Student: A cysteine sits among the nonpolar side chains of this site, beside a row of glutamates. The target is a SiaC family regulatory phosphoprotein domain-containing protein from Sporomusaceae, possibly just one domain of it.

Target sequence: MELLYRASTKSSPEVNFNPDTGILKISGQSYPENASAFYQDLFGWLKDYLPAACGKIVVELSLSYMNTSSTKCLMDMIYMLEDAFNTGADICINWHYTAKNRSMRECGEEFREELSVQFNIIPEEPSN

Starting minibinder, 72 residues: MSERERVRREIRLARLVLRLAVGQYGEDHPLSGEIKRENEELKRLLESPVLDEDKAQEIIARGDEVRAKMAQ

The predicted pose of the binder on its target:
């Protein structure tokens, strides 16, 4: 598997899916003009990676903002991870939020509901 | 995936959007109120053992209009 990297823009997050470490990271803000087109590459990569992964997979999600279309794409991605977990993949999801961002904390808690995969809600301090 | 499960996933999306709206506008804002009502209607549909699919589509379409008012 090749590493999937996308540099952040004003409207789209940084993506770093590293198959060698098993660390899959999305960070920043997400309101791309076409969320389906942006996230389609991530879905394709995950469809190939998840069945082939041999070790622990750690998904790091650090989003300060997301619009409705990005939220739907992220929900679809989380269901892909849940399905992989239920078929035997070793997956942990870490949802990072800053204390001032109550709405993102609550979104993480909402995503976590009814999931079997480990989903941690992690407070972060401002960068120092 | 069954049609009932598809509607459940749309209902979950509506709940997530409500969280975002309350965070951005506050609970008392008219847009937050509209999303809250849509969410309550969707929850009521899930309580029925028989899913009213036409009603669900109608509620979701109204929710789309509210979300369009929220767009940047």
């Amino acid at each position: 598997m090749e590493l999937l990297y996308r540099a952040s823009t004003k409207s789209s997050p940084e993506v770093n899916f590293n198959p060698d470490t098993g660390i899959l990271k999305i960070s920043g803000q997400s309101y791309p003009e076409n969320a389906s087109a942006f996230y389609q590459d991530l879905f394709g990569w995950l469809k190939d990676y998840l069945p082939a992964a041999c070790g622990k997979i750690v998904v790091e999600l650090s989003l300060s903002y997301m619009n409705t279309s990005s939220t739907k794409c992220l929900m679809d991605m989380i269901y892909m991870l849940e399905d992989a977990f239920n078929t035997g993949a070793d997956i942990c999801i870490n949802w990072h939020y800053t204390a001032k961002n109550r709405s993102m904390r609550e979104c993480g808690e909402e995503f976590r509901e009814e999931l079997s995969v480990q989903f941690n809600i992690i407070p972060e301090e401002p960068s120092n | 995936m069954s049609e009932r499960e598809r509607v459940r996933r749309e209902i979950r999306l509506a709940r997530l959007v409500l969280r975002l709206a309350v965070g951005q506008y506050g609970e008392d804002h008219p847009l937050s109120g509209e999303i809250k009502r849509e969410n309550e209607e969707l929850k009521r549909l899930l309580e029925s053992p028989v899913l009213d699919e036409d009603k669900a589509q109608e509620i979701i379409a109204r929710g789309d209009e509210v979300r369009a008012k929220m767009a940047q």

How do the two meet?

Tutor: That cysteine is the target's Cys107. The binder's first helix lays Leu16 and Leu20 against it, while its Arg12, Arg15 and Arg19 form salt bridges with target Glu110 or Glu114. All the structures and binding outcomes we discuss are computed, not measured.

Student: The first round changes the binder's Arg15 to His, in helix 1. What happens?

Tutor: Predicted affinity holds steady, so the start remains the parent, the best design so far. Arginine lies against target Glu110 and forms a salt bridge. Histidine offers that glutamate a hydrogen bond instead, which may partly compensate.

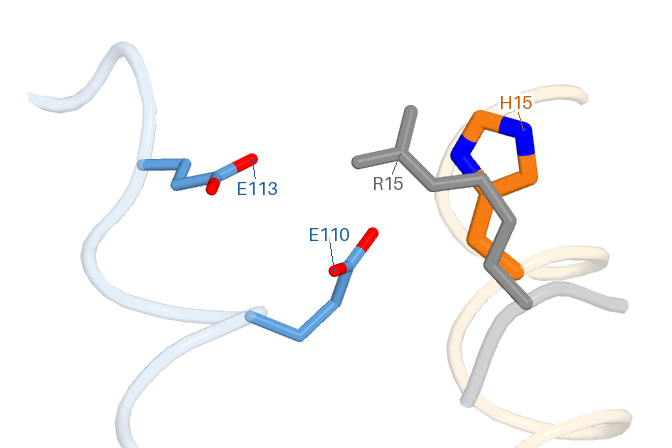
Arg15 to His, with the old side chain gray, the new one orange, and target Glu110 and Glu113 blue. In every panel, a dashed line is a polar contact in that particular model; the discussion ignores those that don't recur across predictions.

Student: What about Leu16 to Lys in helix 1, with Lys43 to Phe in helix 2?

Tutor: The modelled interaction gets weaker. Leu16 nestles among target Thr71, Cys107, Glu110 and Phe111, whereas Lys43 has no lasting contact. Putting a charge in that largely nonpolar patch could be costly, but the variant cannot be placed reliably, and this round does not separate the mutations.

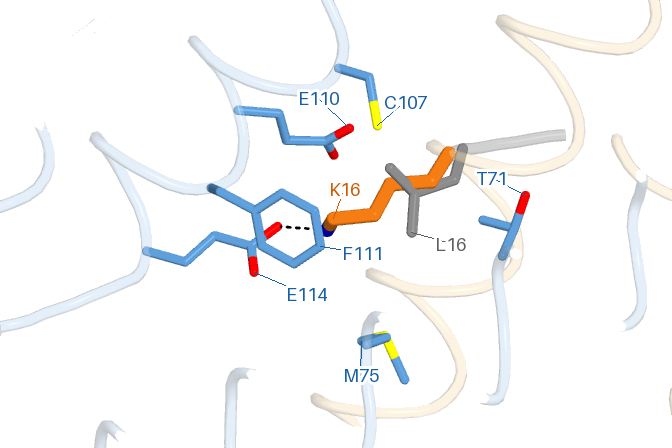
Leu16 to Lys, with target Thr71, Cys107, Glu110 and Phe111.

Student: And Gln72 to Asp, at the binder's very end?

Tutor: Expected affinity is about the same. Glutamine has no stable partner, and aspartate only grazes target Tyr31 and Tyr65, so this end seems to contribute little.

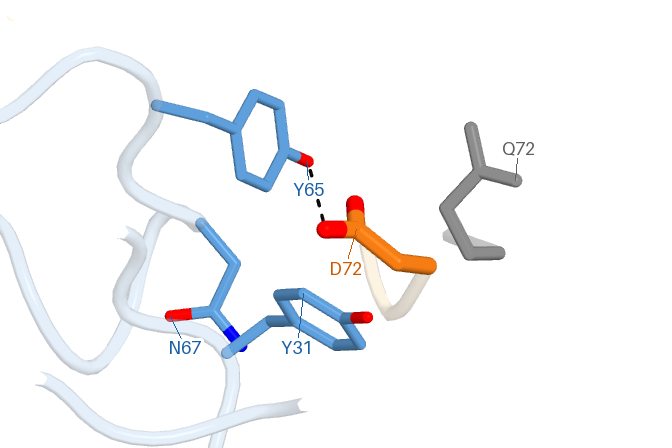
Gln72 to Asp, with target Tyr31, Tyr65 and Asn67.

Student: How does Leu46 to Lys, in helix 2, fare?

Tutor: Predicted affinity rises sharply, and this becomes the parent. Leucine makes no consistent contact, but lysine forms a salt bridge with target Glu110. A long, positive side chain probably lets the second helix take advantage of the glutamate row. The binder's Arg8 also pairs with target Glu114, and its Arg19 gains contacts with target Ser103 and Cys107, although its Arg67 leaves target Thr68.

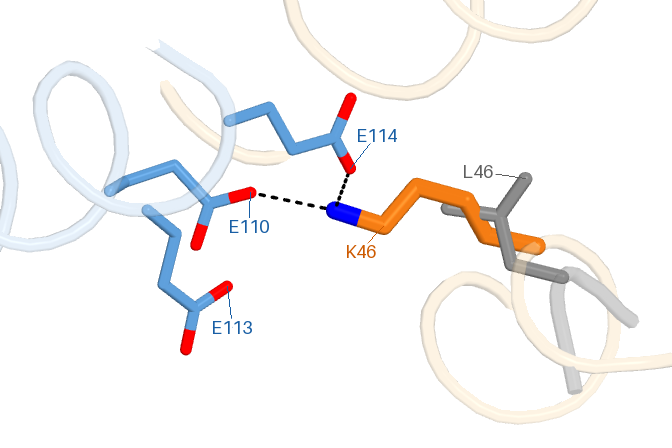
Leu46 to Lys, with the old binder laid onto the new pose beside target Glu110, Glu113 and Glu114.

Student: Back in helix 1, what does Arg9 to Phe do?

Tutor: It is expected to reduce affinity greatly. Arginine rests against target Tyr79, and phenylalanine touches both Tyr79 and Met75. However, binder Arg12 loses its salt bridge to target Glu114. The rigid ring may disturb its neighbour, so added nonpolar contact need not be a net gain.

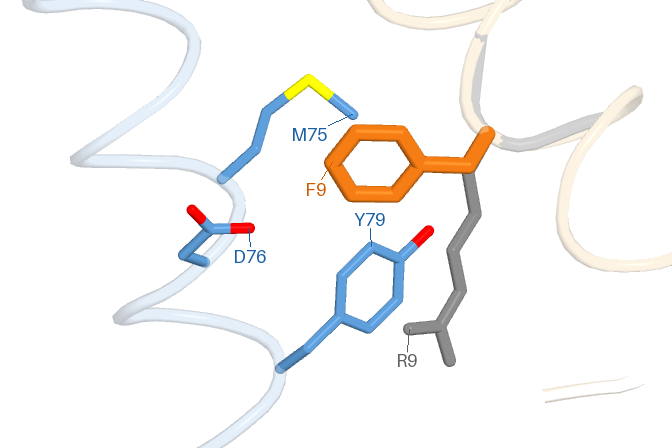
Arg9 to Phe, with target Met75, Asp76 and Tyr79.

Student: And Glu27 to Asp, in the loop after that helix?

Tutor: The modelled interaction is about as strong as before. Both acids form a salt bridge with target Arg102, so the shorter one apparently reaches far enough. Contacts elsewhere with target Ser103 and Tyr65 drop away without evident cost.

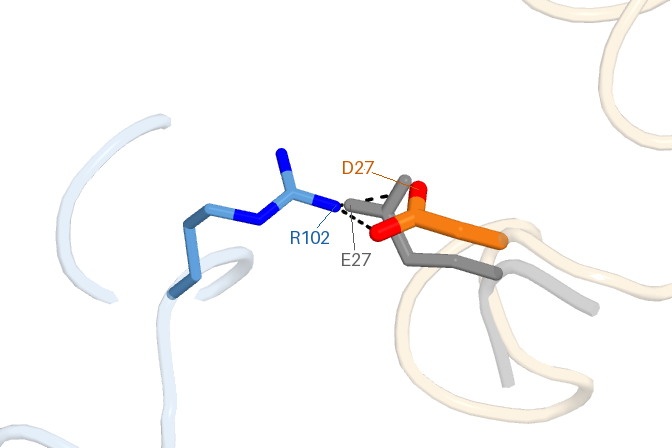
Glu27 to Asp, with target Arg102.

Student: Suppose we pair Arg15 to Lys with Leu20 to Tyr, both in helix 1.

Tutor: Predicted affinity falls steeply. Lysine keeps the charge but hardly reaches target Glu110, arginine's salt-bridge partner. Leu20 fits against target Met66, Thr71 and Cys107, while the bulkier tyrosine meets Tyr65, Met66 and Met104. The binder's Glu27 and Lys46 also lose salt bridges. That suggests a wider disturbance, which either mutation could cause.

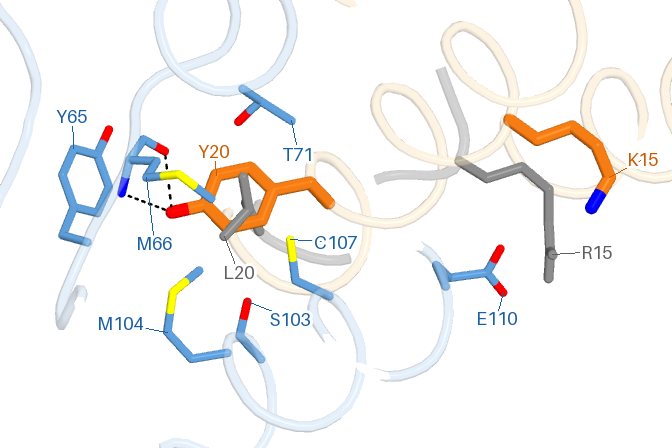
Leu20 to Tyr and Arg15 to Lys, with target Tyr65, Met66, Met104, Cys107 and Glu110.

Student: What about Arg8 to Val together with Arg15 to His, on the same helix?

Tutor: The modelled interaction gets much weaker. In the parent, these arginines pair with target Glu114 and Glu110, respectively. The variant has no dependable bound arrangement, so its contacts are unknown. His15 is tolerated in the starting design, but removing two positive charges facing an acidic surface may be too much.

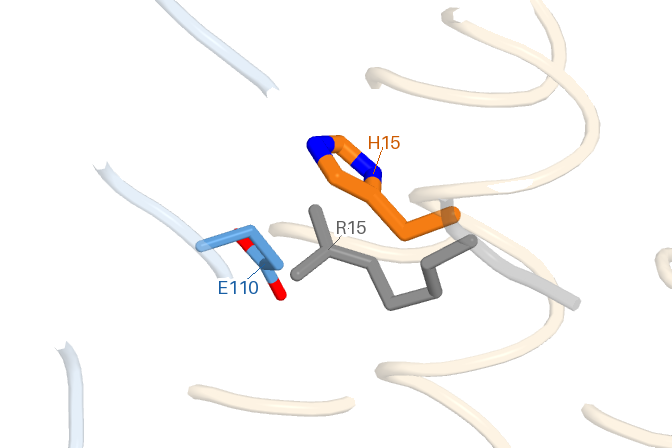
Arg15 to His, with target Glu110.

Student: The next round takes Arg19 to Phe, also in helix 1. What is the result?

Tutor: A large rise in predicted affinity makes this the parent, with Lys46 carried along. Phenylalanine gives up salt bridges to target Glu106 and Glu110, yet still lies against Glu106 and keeps the backbone hydrogen bond to Ser103. Binder Arg12 now pairs with Glu110. Perhaps the ring covers this surface well while easing the crowding of positive charges, though the contacts do not fully explain so large a gain.

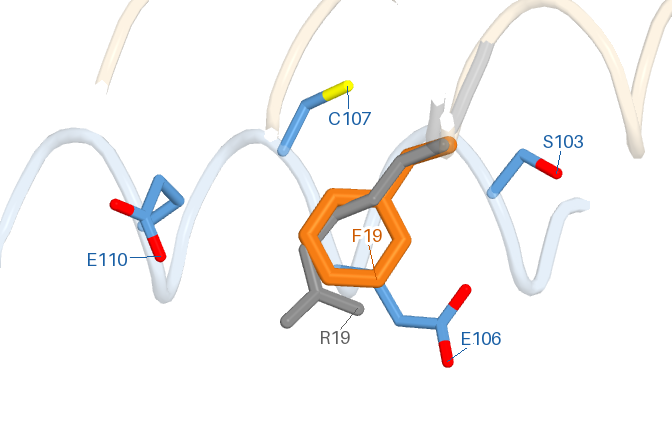
Arg19 to Phe, with target Ser103, Glu106, Cys107 and Glu110.

Student: What does Leu16 to Lys do by itself?

Tutor: It is expected to reduce affinity. Lysine keeps leucine's contacts with target Cys107, Glu110 and Phe111, loses Thr71, and forms a salt bridge with Glu114. Binder Arg8 meanwhile loses its own bridge to Glu114. The new pair may simply replace an old one, at the price of partly burying a charge.

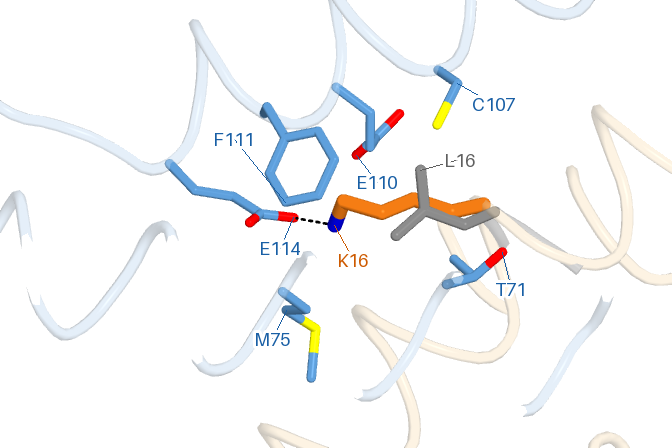
Leu16 to Lys, with target Thr71, Cys107, Phe111 and Glu114.

Student: And Leu16 to Ile?

Tutor: Predicted affinity hardly moves, and the parent keeps leucine. Isoleucine touches the same target residues, consistent with this spot suiting a medium-sized nonpolar side chain. Binder Arg12 loses polar contacts with target Glu110 and Glu113, to little apparent effect.

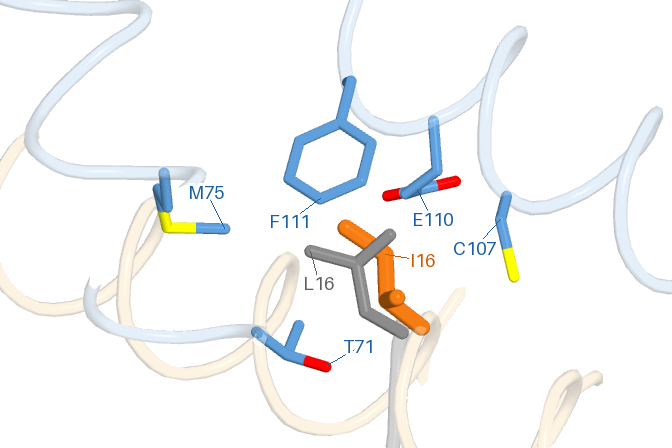
Leu16 to Ile, with target Thr71, Cys107, Glu110 and Phe111.

Student: What comes of Arg12 to Val plus Gln24 to Arg, both in helix 1?

Tutor: The modelled interaction gets stronger, and both mutations join the parent. Arg12 touches target Met75, hydrogen bonds to Tyr79 and the target backbone, and pairs with Glu110 and Glu114. Valine merely rests against Glu114, but binder Lys46 now forms a salt bridge there, possibly using the vacated space. Arg24 keeps glutamine's contact with target Tyr65 and adds a hydrogen bond. We cannot tell which mutation matters more.

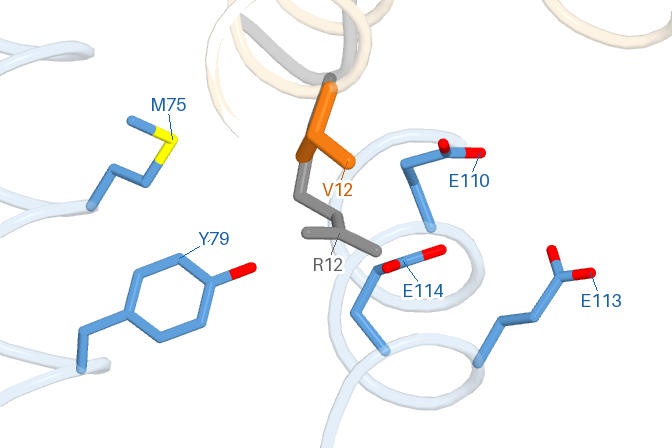
Arg12 to Val, with target Met75, Tyr79, Glu110, Glu113 and Glu114.

Student: How about Arg9 to Leu?

Tutor: There is no clear change in predicted affinity. Leucine keeps the contact with target Tyr79 and adds Met75, while binder Glu27 loses its bridge to target Arg102. Phenylalanine touches the same pair and fares badly in an earlier parent, so shape or surroundings may matter more here than charge.

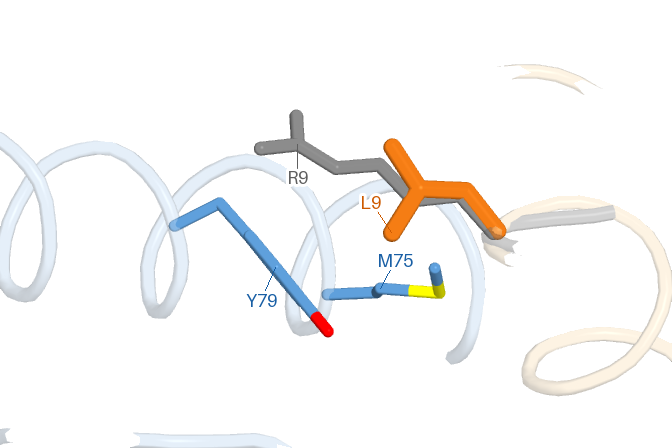
Arg9 to Leu, with target Met75 and Tyr79.

Student: And Glu47 to Asn, in helix 2?

Tutor: The modelled strength stays level. Glu47 sits near target Glu113, another negative charge, and the neutral asparagine only brushes it. Any relief from repulsion may be small, or offset as binder Arg24 loses its hydrogen bond to target Tyr65.

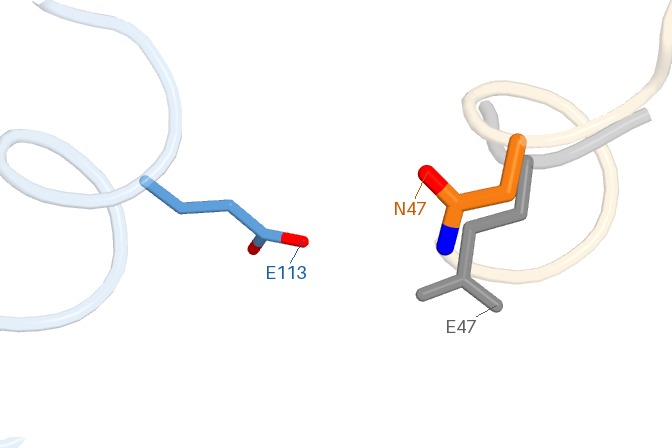
Glu47 to Asn, with target Glu113.

Student: What happens with Arg8 to Asn and Phe19 to Arg together?

Tutor: Predicted affinity falls a long way. Asparagine loses the salt bridge to target Glu114 and finds no regular partner. Arg19 regains a bridge to target Glu110 but lacks the ring's contact with Cys107. Binder Arg9 picks up target Asp83, while the binder's Leu20, Gly23 and Glu27 all lose contacts. This agrees with the earlier preference for Phe19, though losing Arg8 may contribute too.

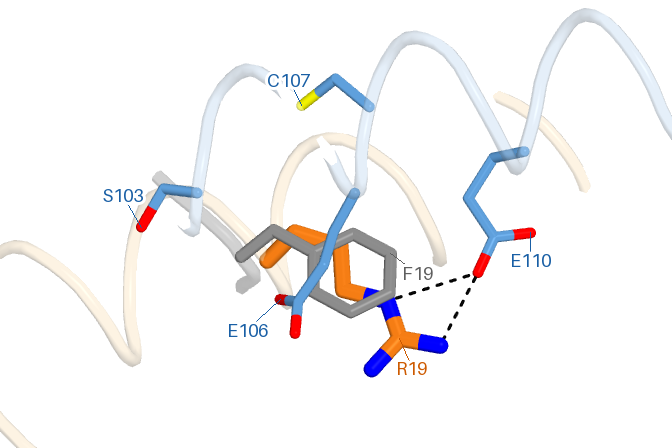
Phe19 to Arg, with target Ser103, Glu106, Cys107 and Glu110.

Student: And Phe19 to Tyr?

Tutor: That leaves expected affinity much as it is, so phenylalanine stays. Tyrosine retains the contact with target Glu106 and the backbone hydrogen bond to Ser103, though not the contact with Cys107. The shared aromatic ring seems to be the useful feature.

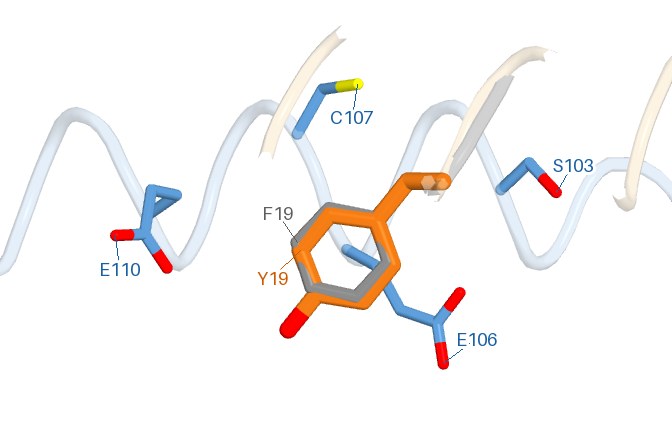
Phe19 to Tyr, with target Ser103, Glu106, Cys107 and Glu110.

Student: What does Leu16 to Arg give?

Tutor: A far weaker modelled interaction. Like lysine, arginine loses target Thr71 and pairs with Glu114, and it also hydrogen bonds to the Glu110 backbone. But binder Leu20 leaves target Cys107, and binder Lys46 loses its bridge to Glu110. A long, charged side chain here probably unsettles the contacts around it.

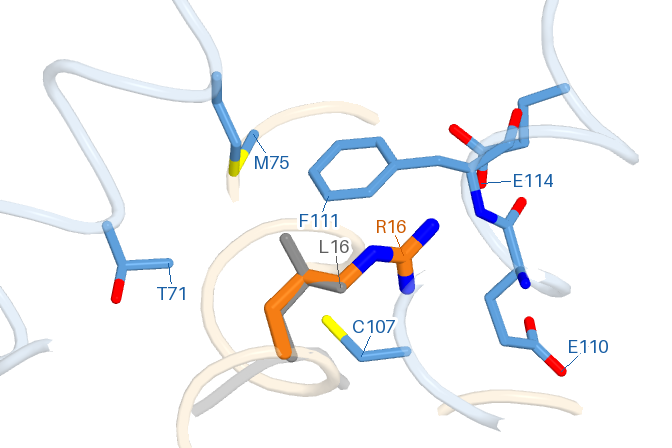
Leu16 to Arg, with target Thr71, Cys107, Glu110, Phe111 and Glu114.

Student: And Glu10 to Lys, in helix 1?

Tutor: Predicted affinity is essentially unchanged. Neither side chain engages the target consistently, and binder Arg24 loses its hydrogen bond to target Tyr65 without clear cost. Extra positive charge seems to do little without a partner.

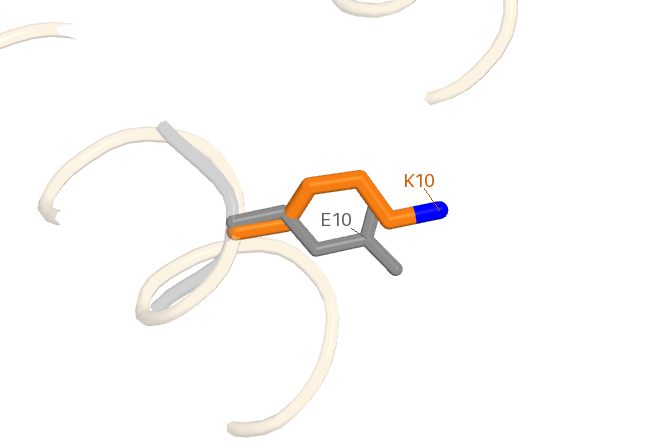
Glu10 to Lys, with no target residue close enough to be drawn.

Student: Which design comes out best overall?

Tutor: The one carrying Leu46 to Lys, Arg19 to Phe, Arg12 to Val and Gln24 to Arg. Its predicted affinity is far above that of the start, and its interface is modelled with confidence.

Its sequence: MSERERVRREIVLARLVLFLAVGRYGEDHPLSGEIKRENEELKRLKESPVLDEDKAQEIIARGDEVRAKMAQ

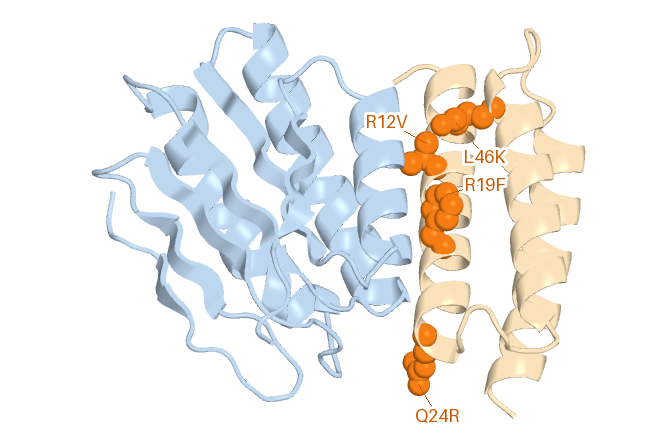
The whole final complex, with the target pale blue, the binder pale orange, and side chains that differ from the start as orange spheres.

Student: So what does this target want from a binder?

Tutor: The predictions favor a helix with a nonpolar centre. The binder's Leu13, Leu16, Val17 and Leu20 cover the target surface around Thr68, Thr71, Met75, Cys107 and Phe111, although positions 13 and 17 go untested. Position 16 suits leucine or isoleucine, and position 19 suits phenylalanine or tyrosine against target Glu106.

Around that centre, they favor charges with partners: binder Arg8, Arg15 and Lys46 facing the target's Glu110, Glu113 and Glu114, with either acid at binder position 27 reaching target Arg102. The binder's small Val12 and its Arg24, beside target Tyr65, are favored as a pair.

They argue against lysine or arginine at position 16, phenylalanine at position 9, Lys15 combined with Tyr20, and both double mutations that remove Arg8. A new salt bridge or a larger ring is worth judging by what happens to the neighbouring contacts as well as by the contacts it adds.